The target was the DUF4258 domain-containing protein from Oceanobacillus.

Target sequence: MATIMECKHVKECKRKAEIWQENQEKYSAIGQHELDDFLELYDDKKAAIKMDQHFEKRCVERAISTSDVTSILEFGWVIERNETLGNVSVVLLGFTGKPYKPLHVVYHIVSERKWVAVTAYRPISQPWKWSKNYDKRICFCVKDGEL

Starting binder sequence: QDLMEQMAEIQQLARQFDNAGDDPDDDEIFENAMSRIRAFLRRYPDDGDSRALQFVERLEKRLRRRYRRRRR

All structures were predicted, and every statement about binding rests on a computed assessment of those models rather than on measurement.

The first variant changed the starting binder, which served as the initial reference, by Met7Leu in helix 1 and Arg69Met in helix 3. Predicted affinity was about the same. Leu7 kept methionine's contact with the target's Trp77 and also reached Phe95, while Met69 gave up a salt bridge to the target's Asp44 and hardly touched it. A gain and a loss may have cancelled, or neither may have mattered much. The reference stayed as it was.

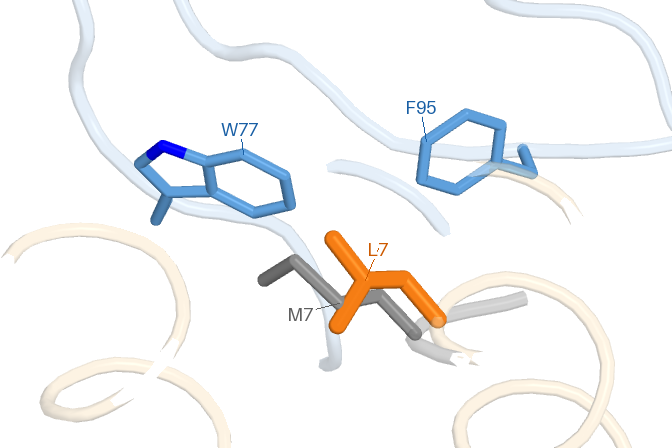
Met7Leu beside target Trp77 and Phe95, with the old side chain in gray, the new one in orange and target residues in blue. Here and below, any dashes link polar atoms that lie close in one sampled model; the discussion ignores those that don't recur across predictions.

Met4Arg, Arg15Pro and Arg51Gln together were predicted to diminish binding severely. No reliable bound arrangement emerged, so the new contacts were unknown. In the reference, Met4 lay against the target's Trp77, Phe95 and Asn133, Arg15 rested on its Phe75, and Arg51 hydrogen-bonded to its Ser28. A charge on an aromatic patch and a proline inside helix 1 were both plausible causes. None of the changes was kept.

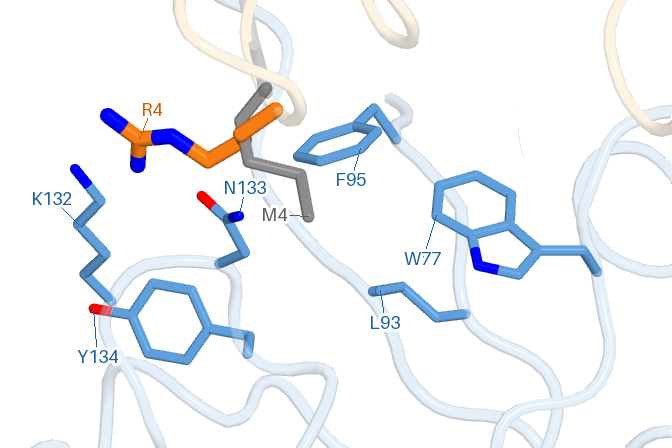
Met4Arg with target Trp77, Phe95 and Asn133.

The next variant paired Met7Val with Gln12Tyr in helix 1, and the predicted effect was positive. Val7 still touched the target's Trp77, and Tyr12 took over glutamine's contact with its Tyr100, where an aromatic ring might offer a better packing surface. Elsewhere, binder Arg15 gained a salt bridge to target Asp68, binder Asp49 no longer sat near the like-charged target Asp135, and binder Arg58 stopped packing on target Asp36, though their salt bridge remained. The pair became the reference, with the credit undivided.

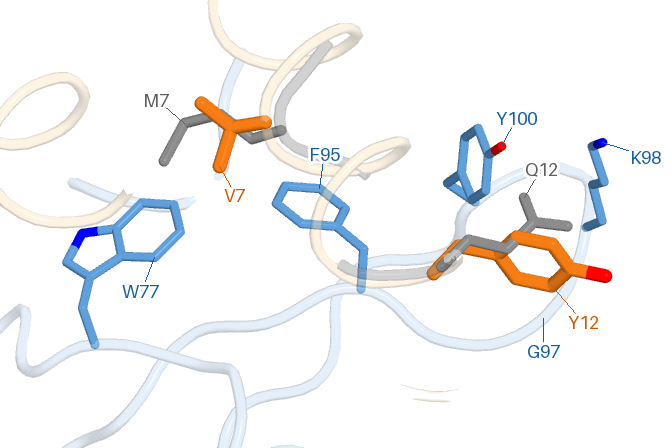
Gln12Tyr and Met7Val with target Trp77, Phe95 and Tyr100.

Arg58Met with Arg66Phe, both in helix 3, was computed to be highly unfavorable, and the binder could not be placed with confidence. Arg58 had packed on the target's Gln32 and formed a salt bridge with Asp36, while Arg66 had touched the target's Asp43 and paired with Glu74. Hydrophobic side chains cannot supply those charge pairs, which probably left the helix poorly matched to this acidic surface. Both arginines stayed.

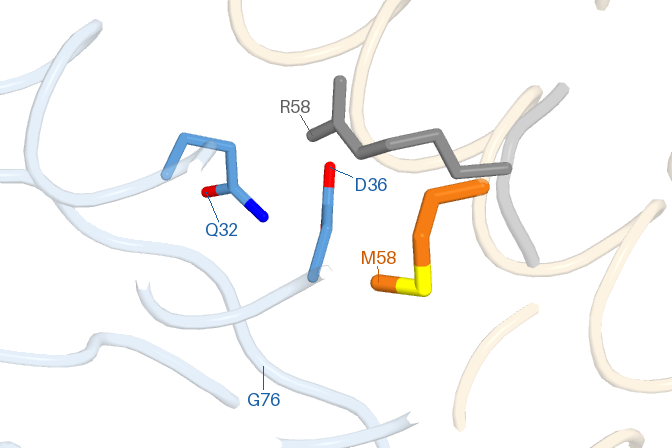
Arg58Met with target Gln32, Asp36 and Gly76.

For Ala14Val plus Arg62Ser, predicted affinity was far lower, again without a trustworthy model of the complex. Ala14 had sat against the target's Phe75. From helix 3, Arg62 had packed on the target's Leu39 and Glu74, formed a salt bridge to Asp43 and hydrogen-bonded to the Glu74 backbone. Serine was presumably too short to do all this, although valine might also have crowded Phe75. The variant was dropped.

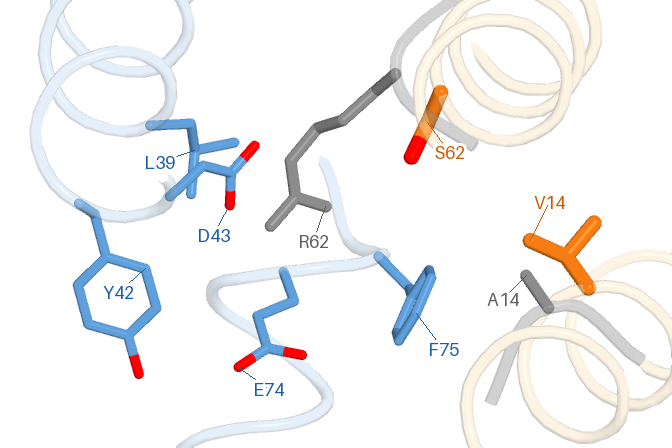
Arg62Ser and Ala14Val with target Leu39, Asp43, Glu74 and Phe75.

Arg51Pro, made alone at the start of helix 3, left predicted binding essentially unchanged. Arginine's hydrogen bonds to the target's Ser28 and Val78 backbone disappeared, and proline only grazed its Trp77. Those bonds apparently contributed little overall, and proline is generally easier to accommodate in a helix's first turn than in its middle. The reference kept Arg51.

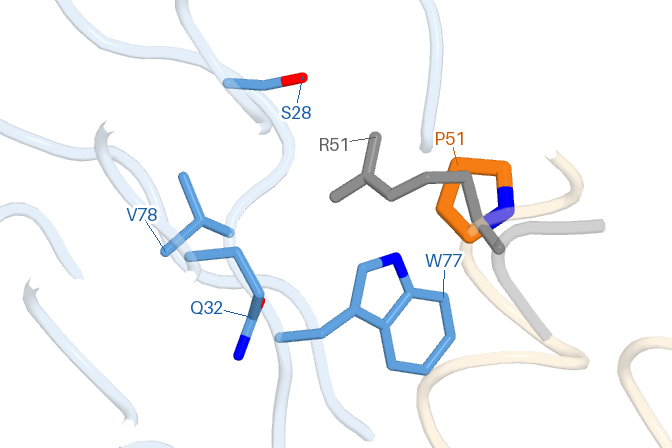
Arg51Pro with target Ser28, Trp77 and Val78.

The combination of Tyr12Met, Arg62Lys and Arg69Lys was expected to hurt. Met12 still contacted the target's Tyr100, and Lys69 preserved the salt bridge to its Asp44. Lys62, however, retained only the hydrogen bond to the target's Glu74 backbone, losing the Asp43 salt bridge and the packing. Binder Arg15 also lost its salt bridge to target Asp68, while gaining a hydrogen bond to Ser71. Conserving charge had not conserved the contacts, and the changes were discarded.

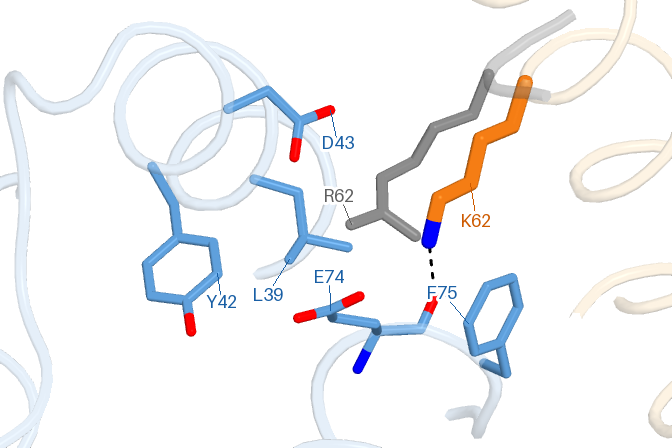
Arg62Lys with target Leu39, Asp43 and Glu74.

The single change Phe55Ala in helix 3 was predicted to boost binding. Phenylalanine had touched the target's Phe75, Gly76 and Trp77, whereas alanine touched only Trp77. Meanwhile binder Arg15 gained packing on target Ser67, and binder Arg51 on target Ser28 and Trp77. One reading was that the large ring had been in the way, and that removing it let the binder settle better. Ala55 entered the reference.

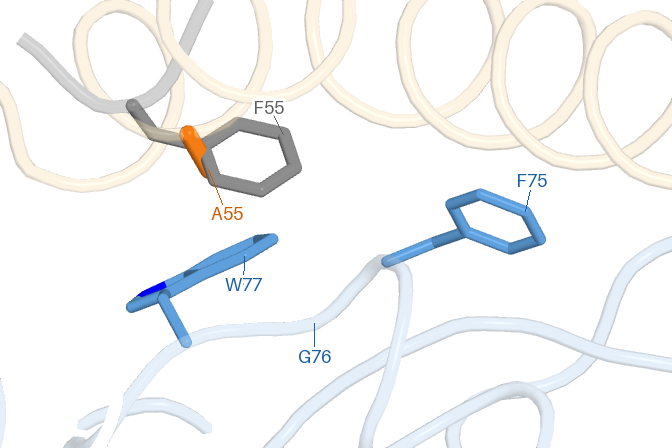
Phe55Ala with target Phe75, Gly76 and Trp77.

With Arg66His alone, predicted affinity was lower. Arginine had formed salt bridges with the target's Asp43 and Glu74, but histidine only packed on and hydrogen-bonded to Asp43. The binder's new contacts from Arg15 to target Ser67 and from Arg51 to target Trp77 also went. A shorter, mostly neutral side chain seemed a poor substitute between these carboxylates, and Arg66 was retained.

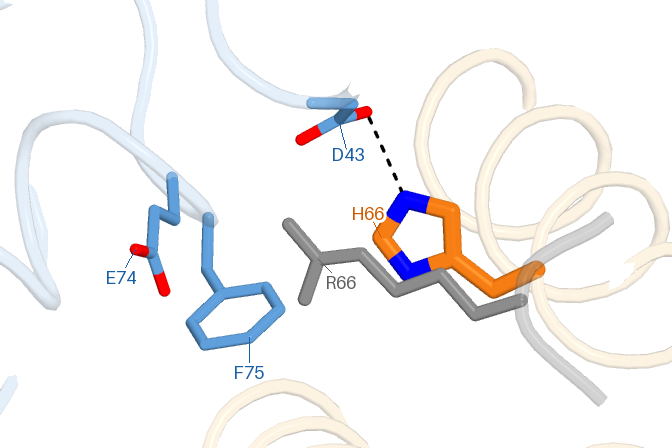
Arg66His with target Asp43, Glu74 and Phe75.

Ala8Ser, Tyr12Arg and Arg66Phe came next, with a strongly negative predicted effect. Ser8 touched the target's Phe95 and Tyr100, as alanine had. Arg12 stayed on the target's Tyr100 but lost tyrosine's hydrogen bond and packing with Lys98, whose charge it shared. Phe66 lay against the target's Asp43 with no salt bridges. That loss echoed the histidine result, though the changes in helix 1 could have added to the damage. The reference was unchanged.

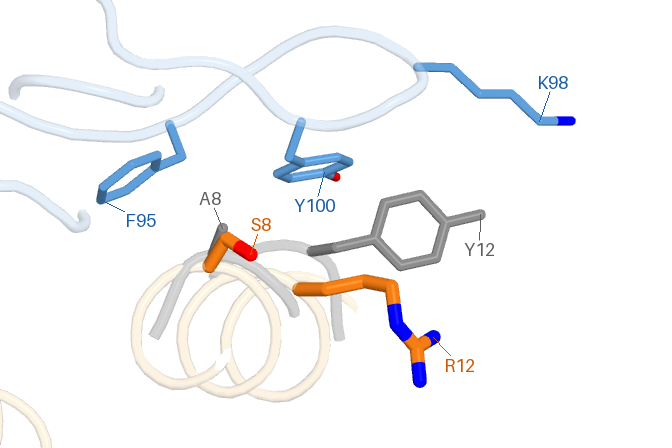
Ala8Ser and Tyr12Arg with target Phe95, Lys98 and Tyr100.

A variant carrying Asp18Thr, Asn32Glu and Ala52Pro, in helices 1, 2 and 3 respectively, was computed to be favorable. Asp18 had sat close to the target's Glu74, and neutral threonine, which only brushed Glu74 and Phe75, probably relieved that repulsion. Binder position 32 had no persistent target contact before or after. Pro52 touched the target's Trp77 as alanine had, while binder Arg51 lost its contact there. No change was tested separately, and all three were carried forward.

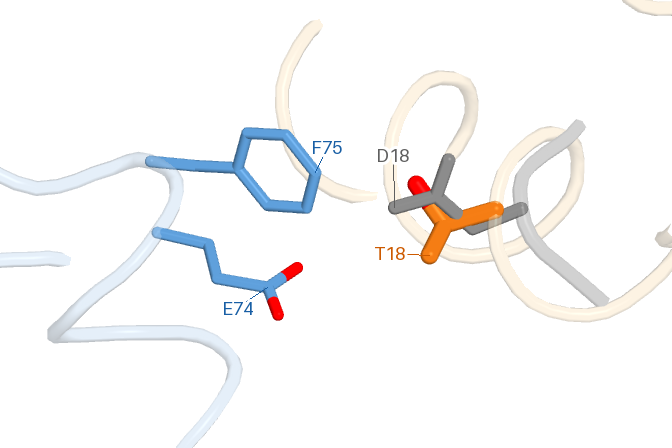
Asp18Thr with target Glu74 and Phe75.

Ala8Val together with Arg15Gln was expected to hurt considerably. Val8 kept the contacts with the target's Phe95 and Tyr100. Arg15 had engaged the target's Ser67 and Ser71 and formed a salt bridge with Asp68, whereas Gln15 instead packed on target Phe75 and hydrogen-bonded to Tyr100. Binder Tyr12 also lost its packing on target Lys98. The cost could have come from these rearranged contacts or from fitting a branched valine against the aromatic rings. Neither change was adopted.

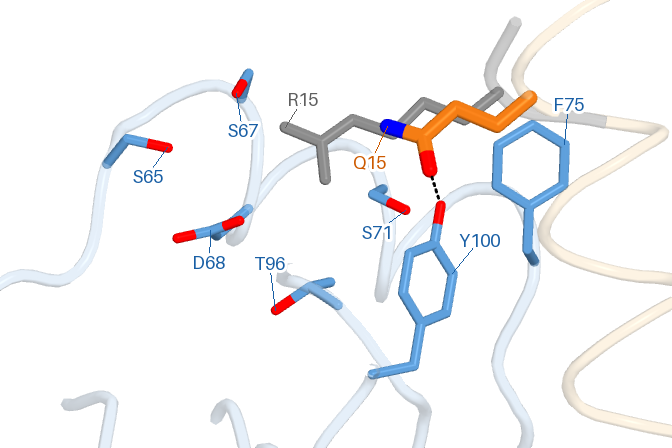
Arg15Gln with target Ser67, Asp68, Ser71, Phe75 and Tyr100.

Arg51Pro was then combined with Leu59Thr, also in helix 3, and predicted affinity was higher. Pro51 traded hydrogen bonds to the target's Ser28 and Glu25 backbone for packing on its Trp77. Thr59 touched the target's Phe75, as leucine had. Since Pro51 alone had made no difference earlier, the gain might have come from the smaller Thr59, or from proline fitting better now that Pro52 and Ala55 were present. This variant became the reference.

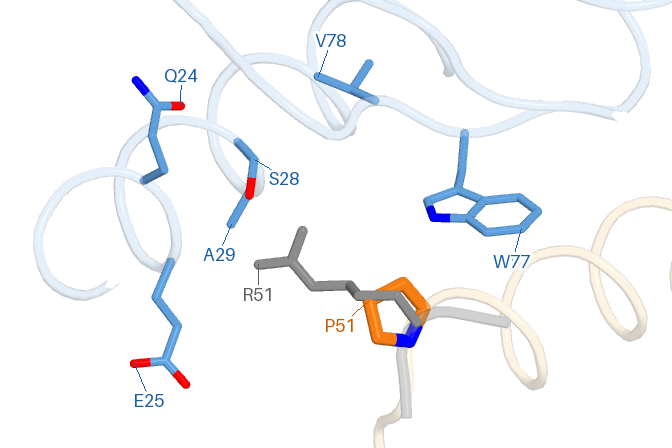
Arg51Pro with target Glu25, Ser28 and Trp77.

Pro52Ile and Arg62Lys were jointly predicted to diminish binding. Ile52 remained against the target's Trp77. Lys62 kept the salt bridge to the target's Asp43 this time and touched Phe75, but lost the hydrogen bond to the Glu74 backbone. Arginine's broad guanidinium group seemed better able to hold both partners at once, though the loss of proline could also have mattered. The pair was set aside.

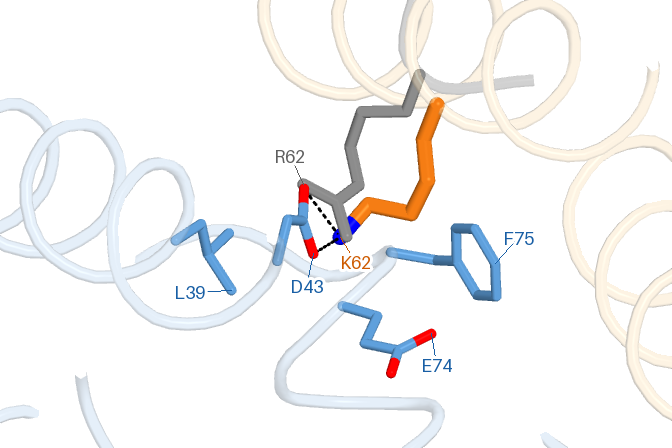
Arg62Lys with target Asp43, Glu74 and Phe75.

The predicted effect of Met4Leu, Ala8Trp and Pro52Trp was sharply negative. Leu4 lost the target's Trp77 and Phe95, keeping only Asn133. Trp8 added the target's Phe75 and Gly94 to alanine's contacts, and Trp52 lay on target Trp77. The wider contact did not compensate, perhaps because the bulky rings disturbed a close fit or because methionine's reach was missed. The reference stood.

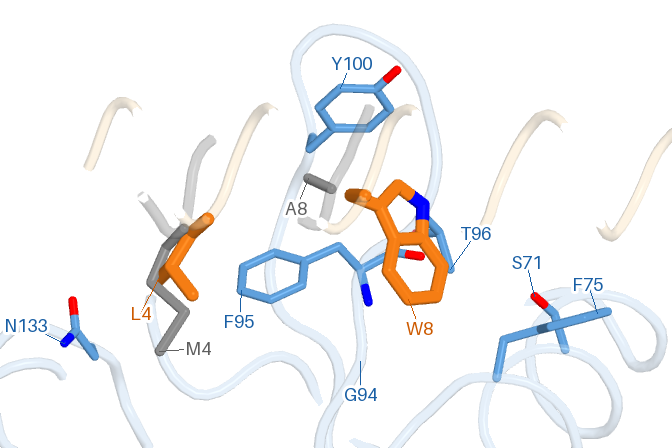
Ala8Trp and Met4Leu with target Phe75, Gly94, Phe95, Tyr100 and Asn133.

Glu5Asn, Pro51Arg and Arg66Ala were computed to be unfavorable as a set. In helix 1, Asn5 just skimmed the target's Tyr100, where glutamate had made no lasting contact. Arg51 hydrogen-bonded to the target's Ser28 and Val78 backbone and packed on Ser28, Ala29 and Trp77. Ala66 lost the salt bridge to target Glu74 and left the interface. Given the earlier results at both positions, losing Arg66 was the likelier cause. Nothing was carried forward.

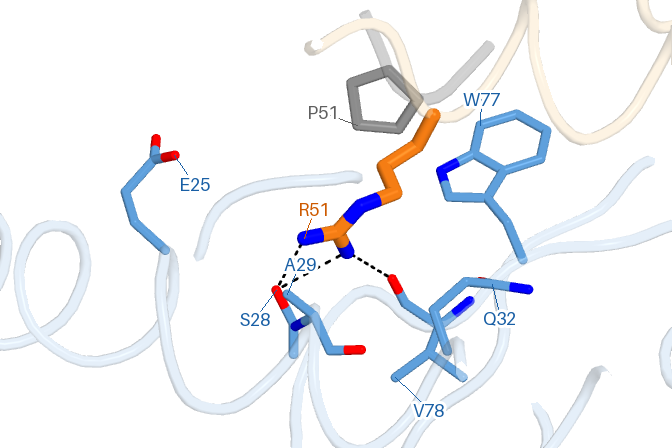
Pro51Arg with target Ser28, Ala29, Trp77 and Val78.

Introducing Ala55Glu with Arg62Lys gave a much lower predicted affinity. Glu55 touched the target's Phe75, Gly76 and Trp77, as phenylalanine once had, restoring bulk and placing a charge against aromatic rings. Lys62 held the target's Glu74 backbone and touched Phe75 but lost the Asp43 salt bridge. The drop exceeded those of the other Lys62 variants, which suggested that Glu55 added a penalty. Both changes were rejected.

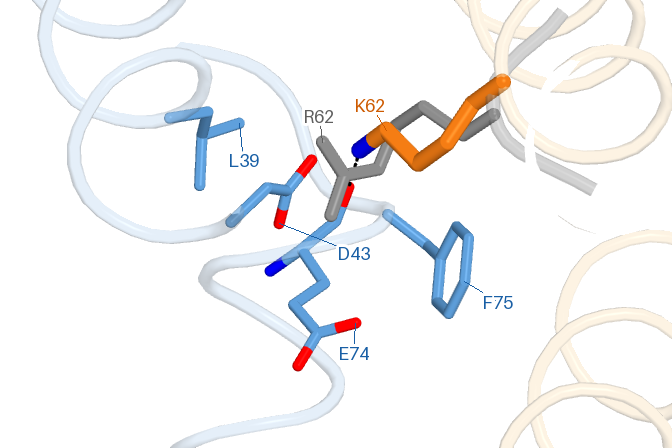
Arg62Lys with target Asp43, Glu74 and Phe75.

Ala8Asn, Arg15Thr and Arg58Lys were predicted to be roughly neutral together. Asn8 kept the target's Phe95 and Tyr100 and added a hydrogen bond to its Gly97 backbone. Thr15 lost the target's Ser67 and Asp68 but packed on and hydrogen-bonded to Ser71, and Lys58 preserved the salt bridge to target Asp36. Binder Met4 and Glu5 gained contact with target Tyr100. The Arg15 salt bridge was thus apparently dispensable, at least with these possible compensations. The reference was retained.

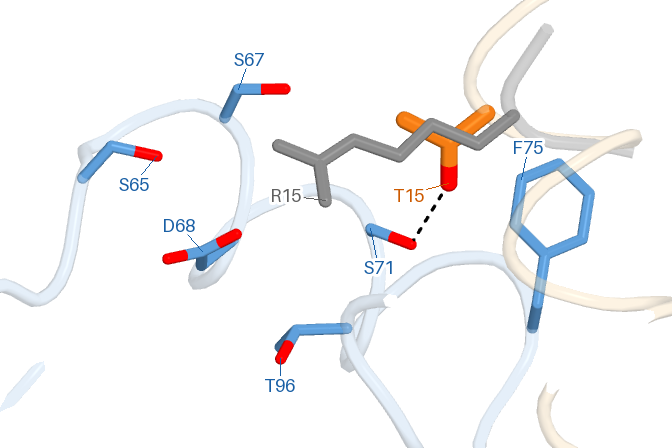
Arg15Thr with target Ser67, Asp68 and Ser71.

On its own, Arg58Glu was predicted to diminish binding greatly. The salt bridge to the target's Asp36 gave way to a close approach of like charges, and Glu58 touched target Trp77. The whole binder shifted: its Met4 lost target Trp77 and Asn133, its Ala8 lost target Phe95, and its Met4, Val7 and Gln11 picked up target Tyr100. Read beside the tolerated lysine, this suggested that positive charge at position 58 helped to position the binder. Arg58 was kept.

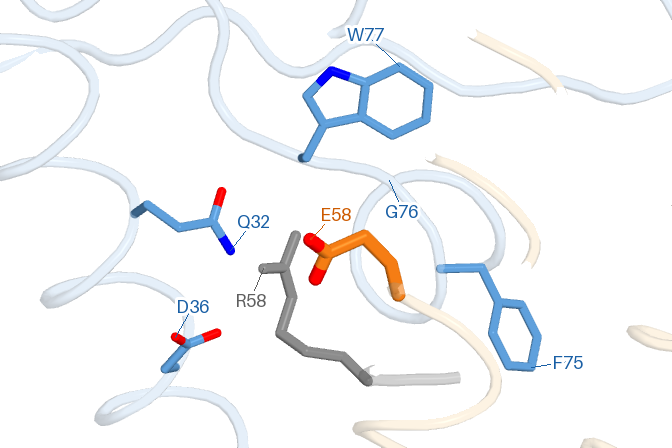
Arg58Glu with target Gln32, Asp36 and Trp77.

The best design overall was the reference reached with Arg51Pro and Leu59Thr, which also carried Met7Val, Gln12Tyr, Asp18Thr, Asn32Glu, Ala52Pro and Phe55Ala. Its interface was modelled with confidence, and its predicted binding was far better than that of the starting design.

Final binder sequence: QDLMEQVAEIQYLARQFTNAGDDPDDDEIFEEAMSRIRAFLRRYPDDGDSPPLQAVERTEKRLRRRYRRRRR

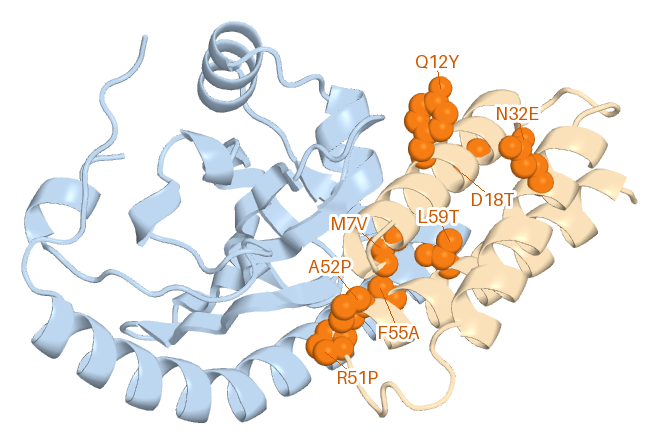
The final complex, with the target in pale blue, the binder in pale orange and side chains that differ from the start as orange spheres.

The predictions favored a binder that covered the target's aromatic patch of Phe75, Trp77, Phe95 and Tyr100 mostly with compact, uncharged side chains. Binder helix 1 supplied Met4, Val7, Ala8 and Ala14, with Tyr12 against target Lys98 and Gln11 hydrogen-bonding to the target backbone at Phe75 and Phe95, although Gln11 was never varied. Binder helix 3 placed Pro51, Pro52 and Ala55 on Trp77, and Thr59 and Leu63 on Phe75. The clearest evidence for keeping side chains small came from position 55.

Along the target's acidic surface, the predictions favored positive charge on the binder: arginine or lysine at 58 for Asp36, arginine at 62 for Asp43 and the Glu74 backbone, and arginine at 66 for the Glu74 side chain. Arg62 was only ever replaced alongside other changes, but every such variant fared worse in the predictions. The salt bridges from binder Arg15 and Arg69 appeared more negotiable. The features to avoid were an acid facing target Asp36, bulk at binder position 55 and loss of the charge at 66. Less certainly, the models also disfavored an acid at binder position 18, tryptophans at 8 and 52, and proline within helix 1.